Nanobody mutations against bacterial translation initiation factor IF-1

The starting design was a 118-residue nanobody (VHH) with no reliably predicted position on its target, bacterial translation initiation factor IF-1. All structures and binding effects described here were computed, and only experiments could confirm them.

Target sequence: MTKEATIKVEGKVLEPLPNAMFRVELDNGHKVLAHVSGKMRMHFIKILPGDKVTLELSPYDLSKGRIVYRYK

Starting nanobody: QVQLQESGGGLVQPGGSLRLSCIASGRTFSIDIYGWFRQVPGKERTFVSGIIVSSGRPYYVNSVKGRFTISRDRAKNTVYLQMNSLKPEDTAVYYCAALVSSEKKLYWGQGTQVTVSS

In silico complex, binder last:
């Protein structure tokens, strides 16, 4: 299957949530429920409140996503 | 830069229909996905429907499947939401959104009010 369009946005981590999820806020105030990508977990990257991140949003629900990069 | 302007909202009786339009301007060739969200005062903005620009593939939340239809006209840079069989719980401000992955940004319109009441 050919990959659908890439859906990346930037946001700021607000808080951790149960089950290794995070609430992330985009620059317009939109909040996304996100988990950390497996690649980031394999590299032991910790996510803290205030971190700037890149999210991959779900094309099925733009309020859900996956953290794929942490800026620092 | 992308700007979005919604239109087509209004007051309608339960069971009625409305067609929302959203015209995109600016760097519209960069838009990957159009979406519709809605917001009731005091609550967070929630996803309603989306459409992938390149394929035309639509997505809907379960509460609107079979009643709402999203479509787009690539030549006019316009996305539509046909809303049929409207219910009072559909009352909200409806926002158009455009995702531009190359900019890592989700753009928003200013919203259009839809009110469903008898």
């Amino acid at each position: 299957m050919t990959k659908e369009a890439t859906i990346k946005v930037e946001g700021k981590v607000l808080e951790p949530l149960p089950n290794a999820m995070f609430r992330v806020e985009l620059d317009n105030g939109h909040k996304v429920l996100a988990h950390v990508s497996g690649k980031m977990r394999m590299h032991f990257i910790k996510i803290l409140p205030g971190d700037k991140v890149t999210l991959e949003l779900s094309p099925y629900d733009l309020s859900k996503g996956r953290i794929v990069y942490r800026y620092k | 830069q992308v700007q979005l302007q919604e239109s087509g909202g209004g007051l309608v009786q339960p069971g009625g229909s409305l067609r929302l339009s959203c015209i995109a301007s600016g760097r519209t060739f960069s838009i990957d996905i159009y979406g519709w969200f809605r917001q009731v005062p005091g609550k967070e903005r929630t996803f309603v429907s989306g459409i992938i620009v390149s394929s035309g593939r639509p997505y809907y939340v379960n509460s609107v499947k079979g009643r709402f239809t999203i479509s787009r006209d690539r030549a006019k840079n316009t996305v539509y939401l046909q809303m049929n069989s409207l219910k009072p719980e559909d009352t909200a401000v409806y926002y158009c959104a455009a995702l531009v992955s190359s900019e890592k940004k989700l753009y928003w319109g200013q919203g259009t009010q839809v009110t469903v009441s008898s």

Residues are numbered sequentially along each chain, without an antibody numbering scheme. Each mutant was made from, and compared with, the best design so far, called the parent.

Mutant 1. Changing isoleucine 52 to arginine in CDR2 left the ranking about where it was. Neither version of the nanobody settled into a dependable pose, so there were no contacts to interpret. The starting design remained the parent.

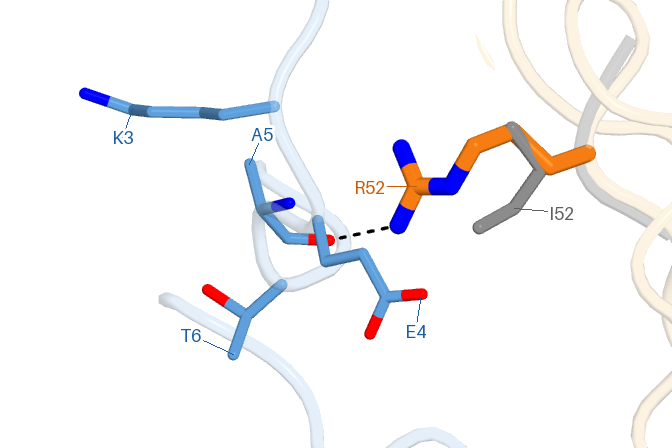
Isoleucine 52 to arginine near target Lys3, Glu4, Ala5 and Thr6, with the old binder laid onto the new pose, the old side chain gray, the new one orange and target residues blue. These views use one predicted model apiece and draw its polar contacts as dashes; the text goes by what most predictions agree on, which may be fewer bonds.

Mutant 2. The mutation of leucine 106 to methionine in CDR3 ranked higher and became the parent. A well-defined pose now appeared, in which Met106 lay against the target's Leu26 and His30 while its backbone hydrogen-bonded to Asn28. Methionine is unbranched and more flexible than leucine, which may have let it fit this largely nonpolar patch.

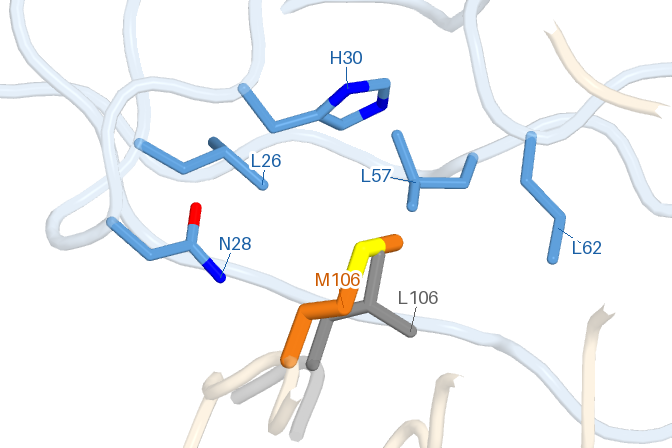
Leucine 106 to methionine, shown with target Leu26, Asn28, His30, Leu57 and Leu62.

Mutant 3. Tyrosine 59 to phenylalanine in CDR2 was predicted to be harmless, with no real gain, and the parent stayed. Both rings rested on the target's Pro59 and Tyr60. The hydroxyl therefore seemed dispensable, with the aromatic ring supplying the useful contact.

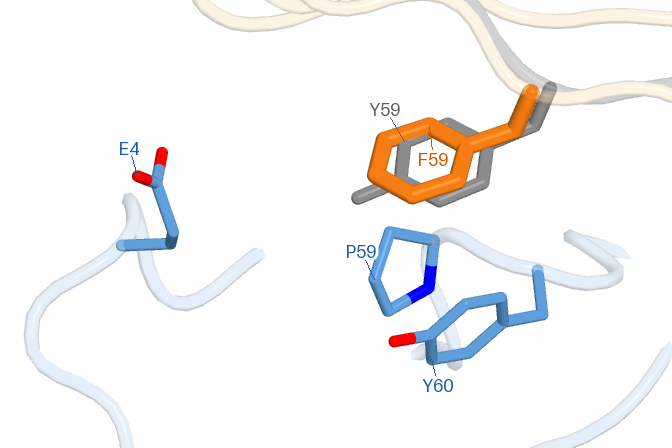
Tyrosine 59 to phenylalanine beside target Glu4, Pro59 and Tyr60.

Mutant 4. With the mutation of lysine 104 to histidine in CDR3, the modelled interaction got weaker. Lys104 had lain along the target's Lys8, Val9 and Glu10, pairing backbone to backbone with Glu10 and hydrogen-bonding to Tyr71. The mutant could no longer be placed with confidence and was dropped. A shorter, mostly neutral ring was probably a poor substitute for a long, positive side chain next to a glutamate.

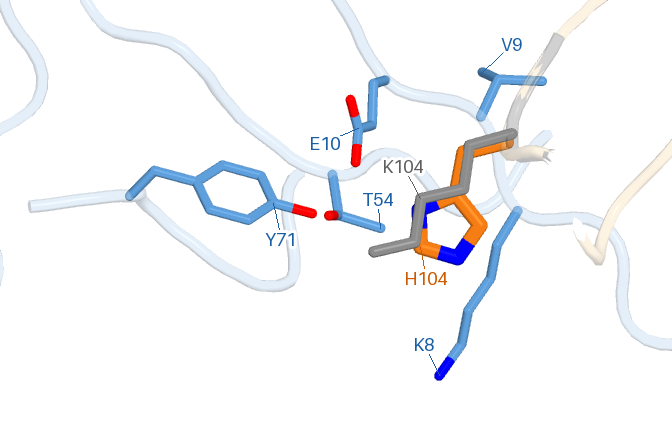
Lysine 104 to histidine, with target Lys8, Val9, Glu10, Thr54 and Tyr71.

Mutant 5. Tyrosine 59 to aspartate ranked far lower and was discarded. The parent's ring had covered the target's Pro59 and Tyr60, whereas the mutant had no dependable pose. Unlike phenylalanine, aspartate removed the aromatic surface. It also brought a negative charge toward a loop containing the target's Asp61, which may have added to the cost.

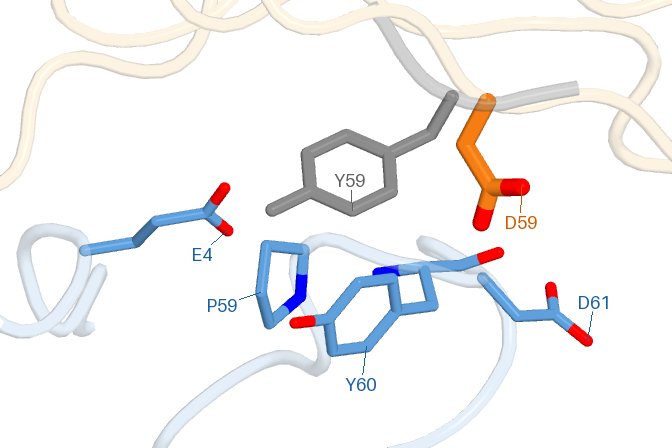
Tyrosine 59 to aspartate near target Glu4, Pro59, Tyr60 and Asp61.

Mutant 6. Changing methionine 106 to histidine was predicted to be harmful, so methionine stayed. The pose that had held Met106 against the target's Leu26 and His30 became uncertain. Together with the original leucine, this suggested that the site preferred a flexible nonpolar chain to either a branched one or a polar ring.

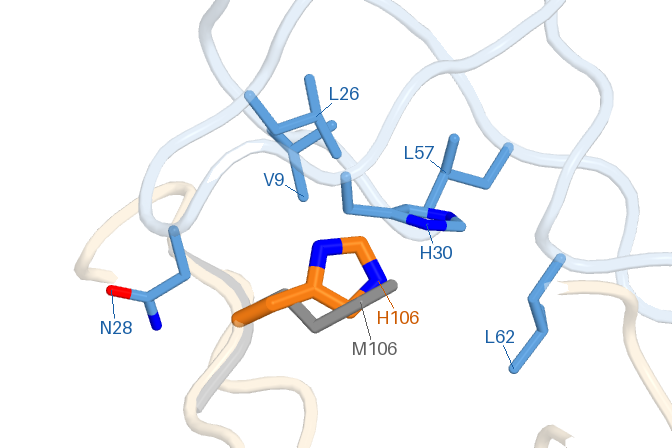
Methionine 106 to histidine among target Val9, Leu26, Asn28, His30, Leu57 and Leu62.

Mutant 7. The ranking hardly moved for isoleucine 33 to arginine in CDR1, and the mutation was not kept. Ile33 had touched the target's Ile7 and Leu62, while Arg33 touched Ile7 and Pro59. The hydrocarbon stem of arginine apparently stood in for isoleucine, but its charge found no partner.

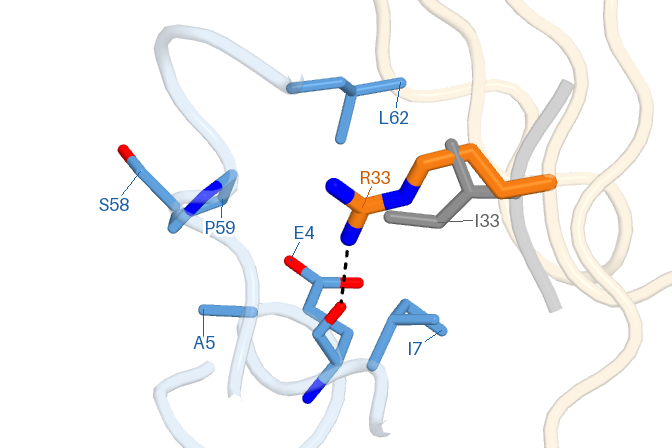
Isoleucine 33 to arginine, with target Ile7, Pro59 and Leu62 among the surrounding residues.

Mutant 8. Isoleucine 52 to arginine, now made in the Met106 parent, strengthened the modelled interaction and was carried forward. Ile52 had made no consistent contact. Arg52 reached the target's Glu4 and Ile7, forming a salt bridge with Glu4 and a hydrogen bond to the backbone of Ala5, while the nanobody's Arg57 lost its own salt bridge to Glu4. The same mutation had made no difference in the starting design, so its benefit probably depended on the nanobody already having a defined pose.

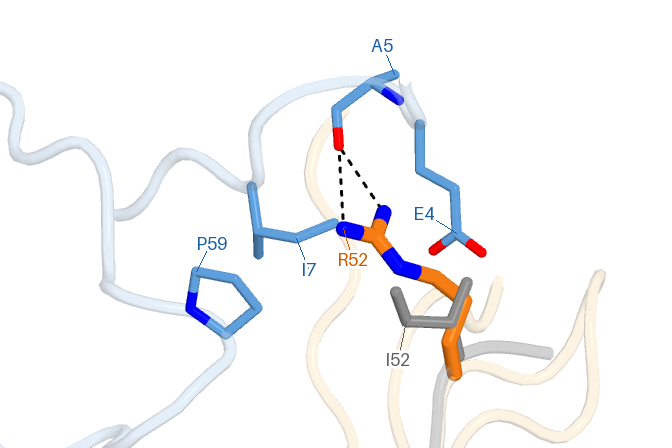
Isoleucine 52 to arginine beside target Glu4, Ala5, Ile7 and Pro59.

Mutant 9. The mutation of serine 101 to tryptophan in CDR3 ranked far below the parent and was set aside. Ser101 had sat against the target's Ile7 and hydrogen-bonded to the backbone of Lys8. With tryptophan, no reliable pose remained. A small hydroxyl can approach a strand's backbone closely, where a bulky double ring probably had no room.

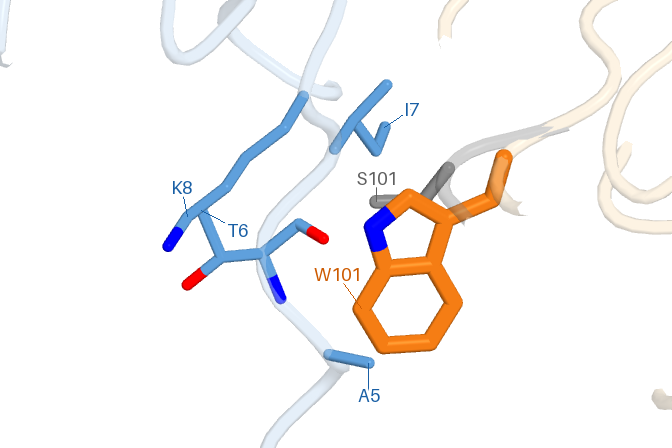
Serine 101 to tryptophan, shown with target Ala5, Thr6, Ile7 and Lys8.

Mutant 10. For serine 101 to tyrosine, the modelled interaction was much weaker, and serine stayed. The nanobody again lacked a clear placement. Tyrosine has a hydroxyl too, but carries it at the far end of a ring, presumably too far out to reproduce serine's bond to the backbone of the target's Lys8.

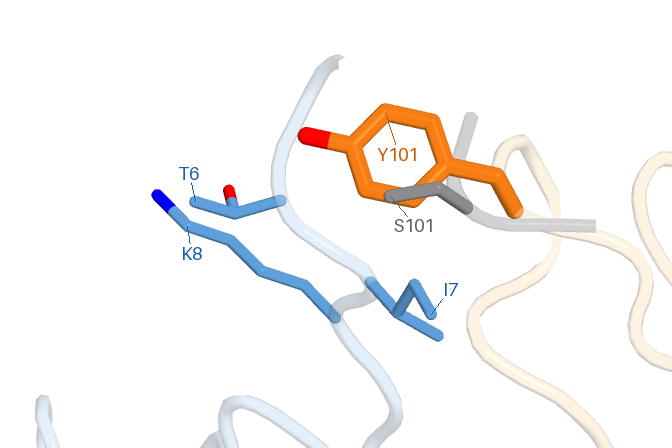
Serine 101 to tyrosine next to target Thr6, Ile7 and Lys8.

Mutant 11. Isoleucine 31 to threonine in CDR1 was predicted to be helpful, and this mutant became the parent. Neither residue made lasting contact with the target, although the nanobody's Arg57 gained a hydrogen bond to the target's Tyr60. The contacts at position 31 did not explain the gain, which may have come indirectly through the shape of the loop.

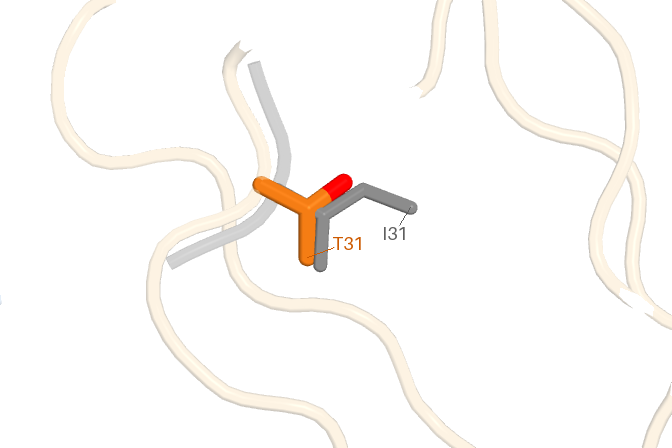
Isoleucine 31 to threonine, with no target residue close enough to be drawn.

Mutant 12. Lysine 104 to histidine, made in the Thr31 parent, ranked far lower and was rejected. This time the pose held, and His104 kept the contacts with the target's Lys8, Val9 and Glu10, including the backbone pairing. The hydrogen bond to Tyr71 disappeared, as did the one between the nanobody's Arg57 and the target's Tyr60. Backbone pairing alone was apparently not enough at this position.

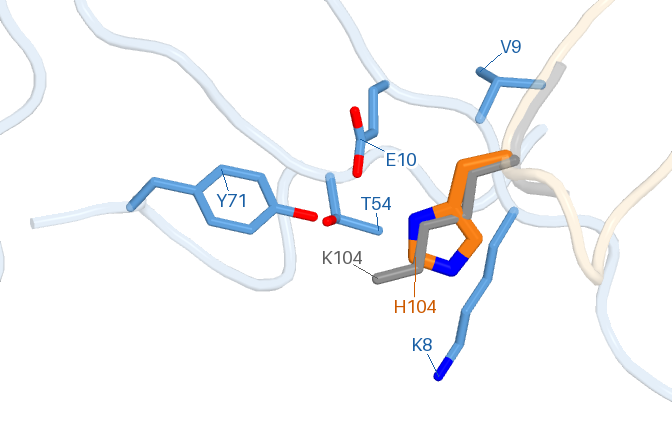
Lysine 104 to histidine in the Thr31 parent, with target Lys8, Val9, Glu10, Thr54 and Tyr71.

Mutant 13. Lysine 104 to arginine ranked level with the parent, which was retained. Arg104 preserved the packing along the target strand and the backbone pairing with Glu10. It lacked the Tyr71 hydrogen bond and put its charge near the target's positive Lys8, yet paid no clear penalty. Histidine's poorer showing was thus more likely a matter of length, flexibility or charge than of the Tyr71 bond alone.

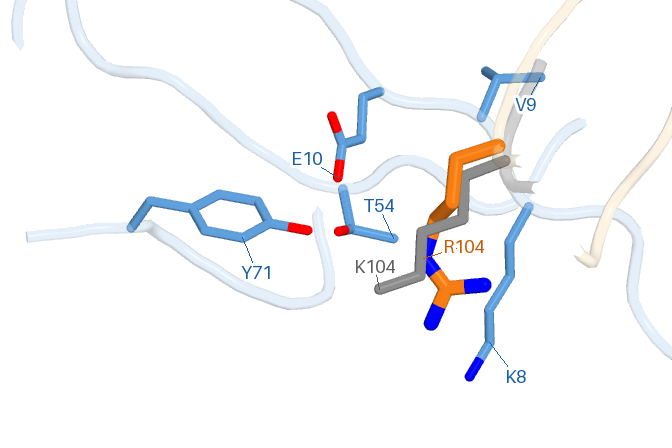
Lysine 104 to arginine alongside target Lys8, Val9, Glu10, Thr54 and Tyr71.

Mutant 14. With leucine 99 to valine in CDR3, the modelled interaction got much stronger, giving a new parent. Leu99 had touched the target's Ile7 and Leu62, whereas Val99 touched only Ile7. The nanobody's Ser54 gained a hydrogen bond to Glu4, its Ser101 shifted its packing from Ile7 to Lys8, and its Glu44 lost contact with the target's Lys31. The smaller side chain may have let the neighboring loops settle more favorably against the target's N-terminal segment.

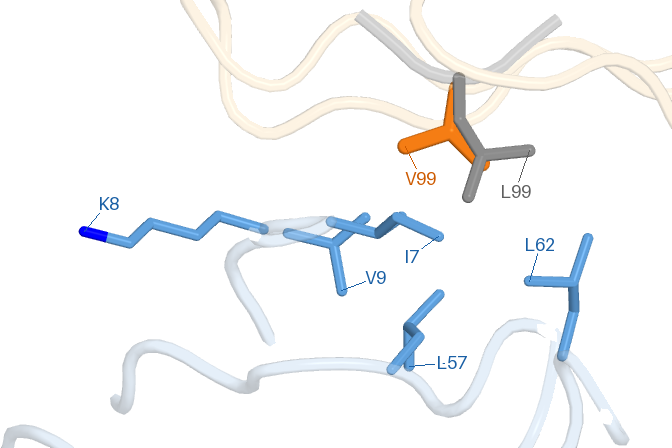
Leucine 99 to valine among target Ile7, Lys8, Val9, Leu57 and Leu62.

Mutant 15. Serine 101 to valine ranked lower and was not kept. In this parent, Ser101 hydrogen-bonded to the backbone of the target's Thr6 and Lys8 and rested against Lys8. Val101 touched Ile7 instead, and the nanobody's Met106 gained contact with Leu62. Valine has no hydroxyl, and the new nonpolar contacts apparently did not repay the lost hydrogen bonds.

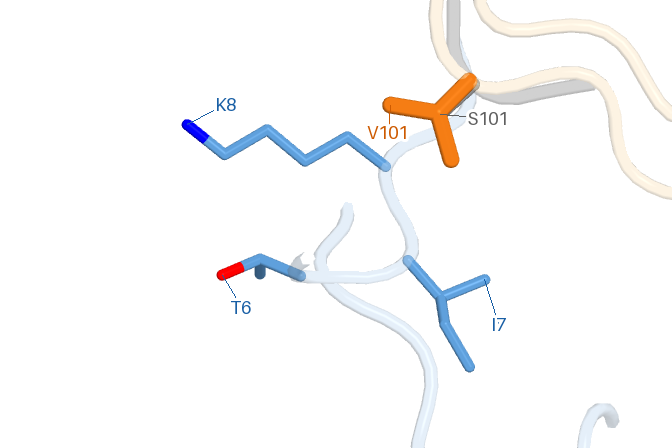
Serine 101 to valine beside target Thr6, Ile7 and Lys8.

Mutant 16. The mutation of serine 101 to isoleucine was predicted to be harmful, leaving the parent in place. Like valine, Ile101 traded serine's hydrogen bonds for contact with the target's Ile7. Elsewhere on the nanobody, Met106 reached Leu62 and Trp108 hydrogen-bonded to Asn28, but Ile33 came away from Pro59 and Leu62, and Val99 from Ile7. All the substitutions at position 101 were consistent with a need for a small hydrogen-bonding side chain.

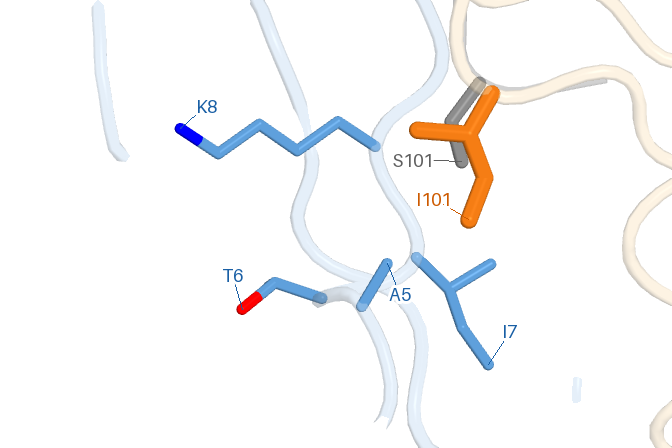
Serine 101 to isoleucine, with target Ala5, Thr6, Ile7 and Lys8.

Mutant 17. Valine 99 to tryptophan fell far down the ranking and was discarded. Trp99 left the target's Ile7 and only grazed Val9, Leu26 and His30. The nanobody's Ile33, Phe37 and Phe47 lost contact with Pro59, Leu62 and Tyr60, respectively. In exchange, its Asp32 met Ile7, its Arg57 lay against Tyr60 and its Glu44 formed a salt bridge with the target's Lys31. The large ring seemed to push the interface out of register, in keeping with a preference for valine over leucine over tryptophan.

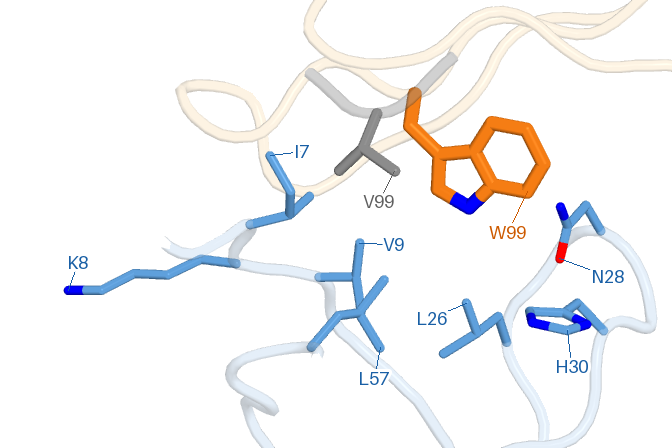
Valine 99 to tryptophan, with target Ile7, Val9, Leu26 and His30 among the residues drawn.

Mutant 18. Tyrosine 107 to arginine in CDR3 made no appreciable difference to the ranking, so tyrosine stayed. Both residues merely brushed the target's Asn28, although the nanobody's Trp108 gained a hydrogen bond to the Asn28 backbone. Position 107 appeared too peripheral for its side chain to matter much.

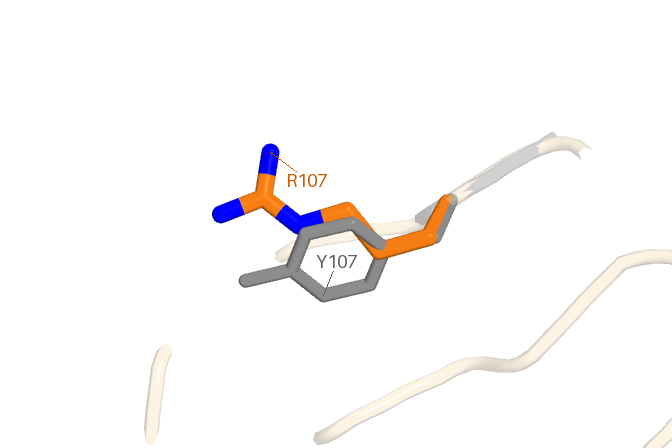
Tyrosine 107 to arginine, with no target residue near enough to be shown.

Mutant 19. Changing lysine 105 to arginine in CDR3 was predicted to be harmless but brought no advantage, and it was not adopted. Either residue formed a salt bridge with the target's Asp27, suggesting that either positive group suited the site. The nanobody's Ser54 lost its hydrogen bond to Glu4 without a clear cost.

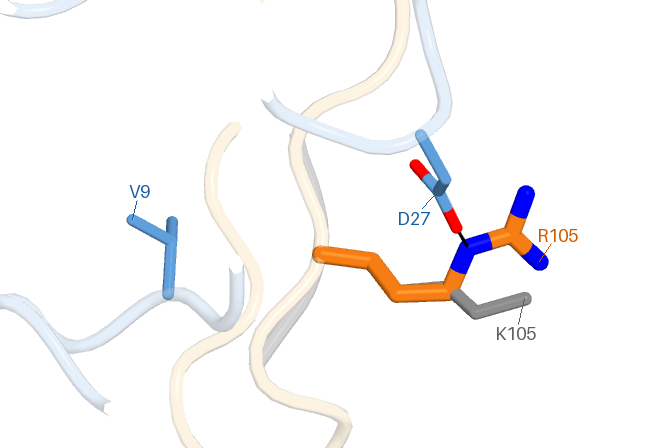
Lysine 105 to arginine near target Val9 and Asp27.

The best design overall was mutant 14, which combined leucine 106 to methionine, isoleucine 52 to arginine, isoleucine 31 to threonine and leucine 99 to valine. It ranked far higher than the starting design and had a confidently predicted interface.

Final nanobody: QVQLQESGGGLVQPGGSLRLSCIASGRTFSTDIYGWFRQVPGKERTFVSGIRVSSGRPYYVNSVKGRFTISRDRAKNTVYLQMNSLKPEDTAVYYCAAVVSSEKKMYWGQGTQVTVSS

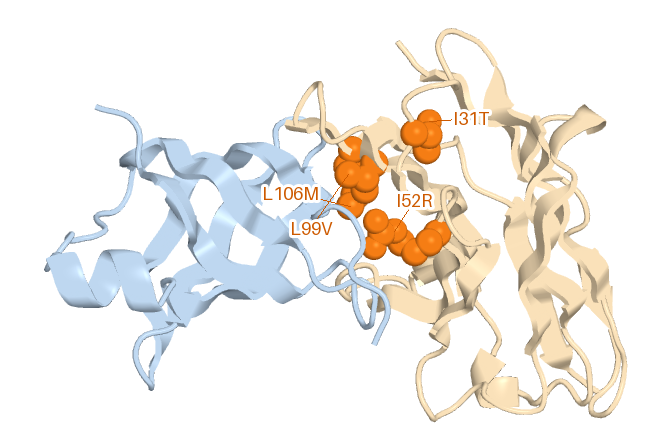
The whole final complex, with the target pale blue, the binder pale orange and the side chains that differ from the start shown as orange spheres.

Against this target, the predictions favored a CDR3 that fitted closely along the stretch from Thr6 to Glu10. That meant a compact nonpolar residue at nanobody position 99 against Ile7, serine at 101 to bond with the target backbone, and a long, positive side chain at 104 by Glu10. Further along the loop, they favored lysine or arginine at 105 opposite Asp27 and methionine at 106 on Leu26 and His30.

In CDR2, the predictions favored arginine at 52 for the target's Glu4, which also accepted hydrogen bonds from Ser54 and Ser55, and an aromatic ring at 59 over the target's Pro59 and Tyr60. The nanobody's Ile33, Phe37 and Phe47 together covered much of the target loop from Pro59 to Leu62, and its Trp108 lay on Asn28 and His30, though these three framework aromatics were never varied. Threonine was preferred to isoleucine at 31 without touching the target, while 33 and 107 tolerated arginine. The choices the predictions disfavored were bulk at 99, aromatic or branched nonpolar residues at 101, histidine at 104 or 106, and aspartate in place of the ring at 59.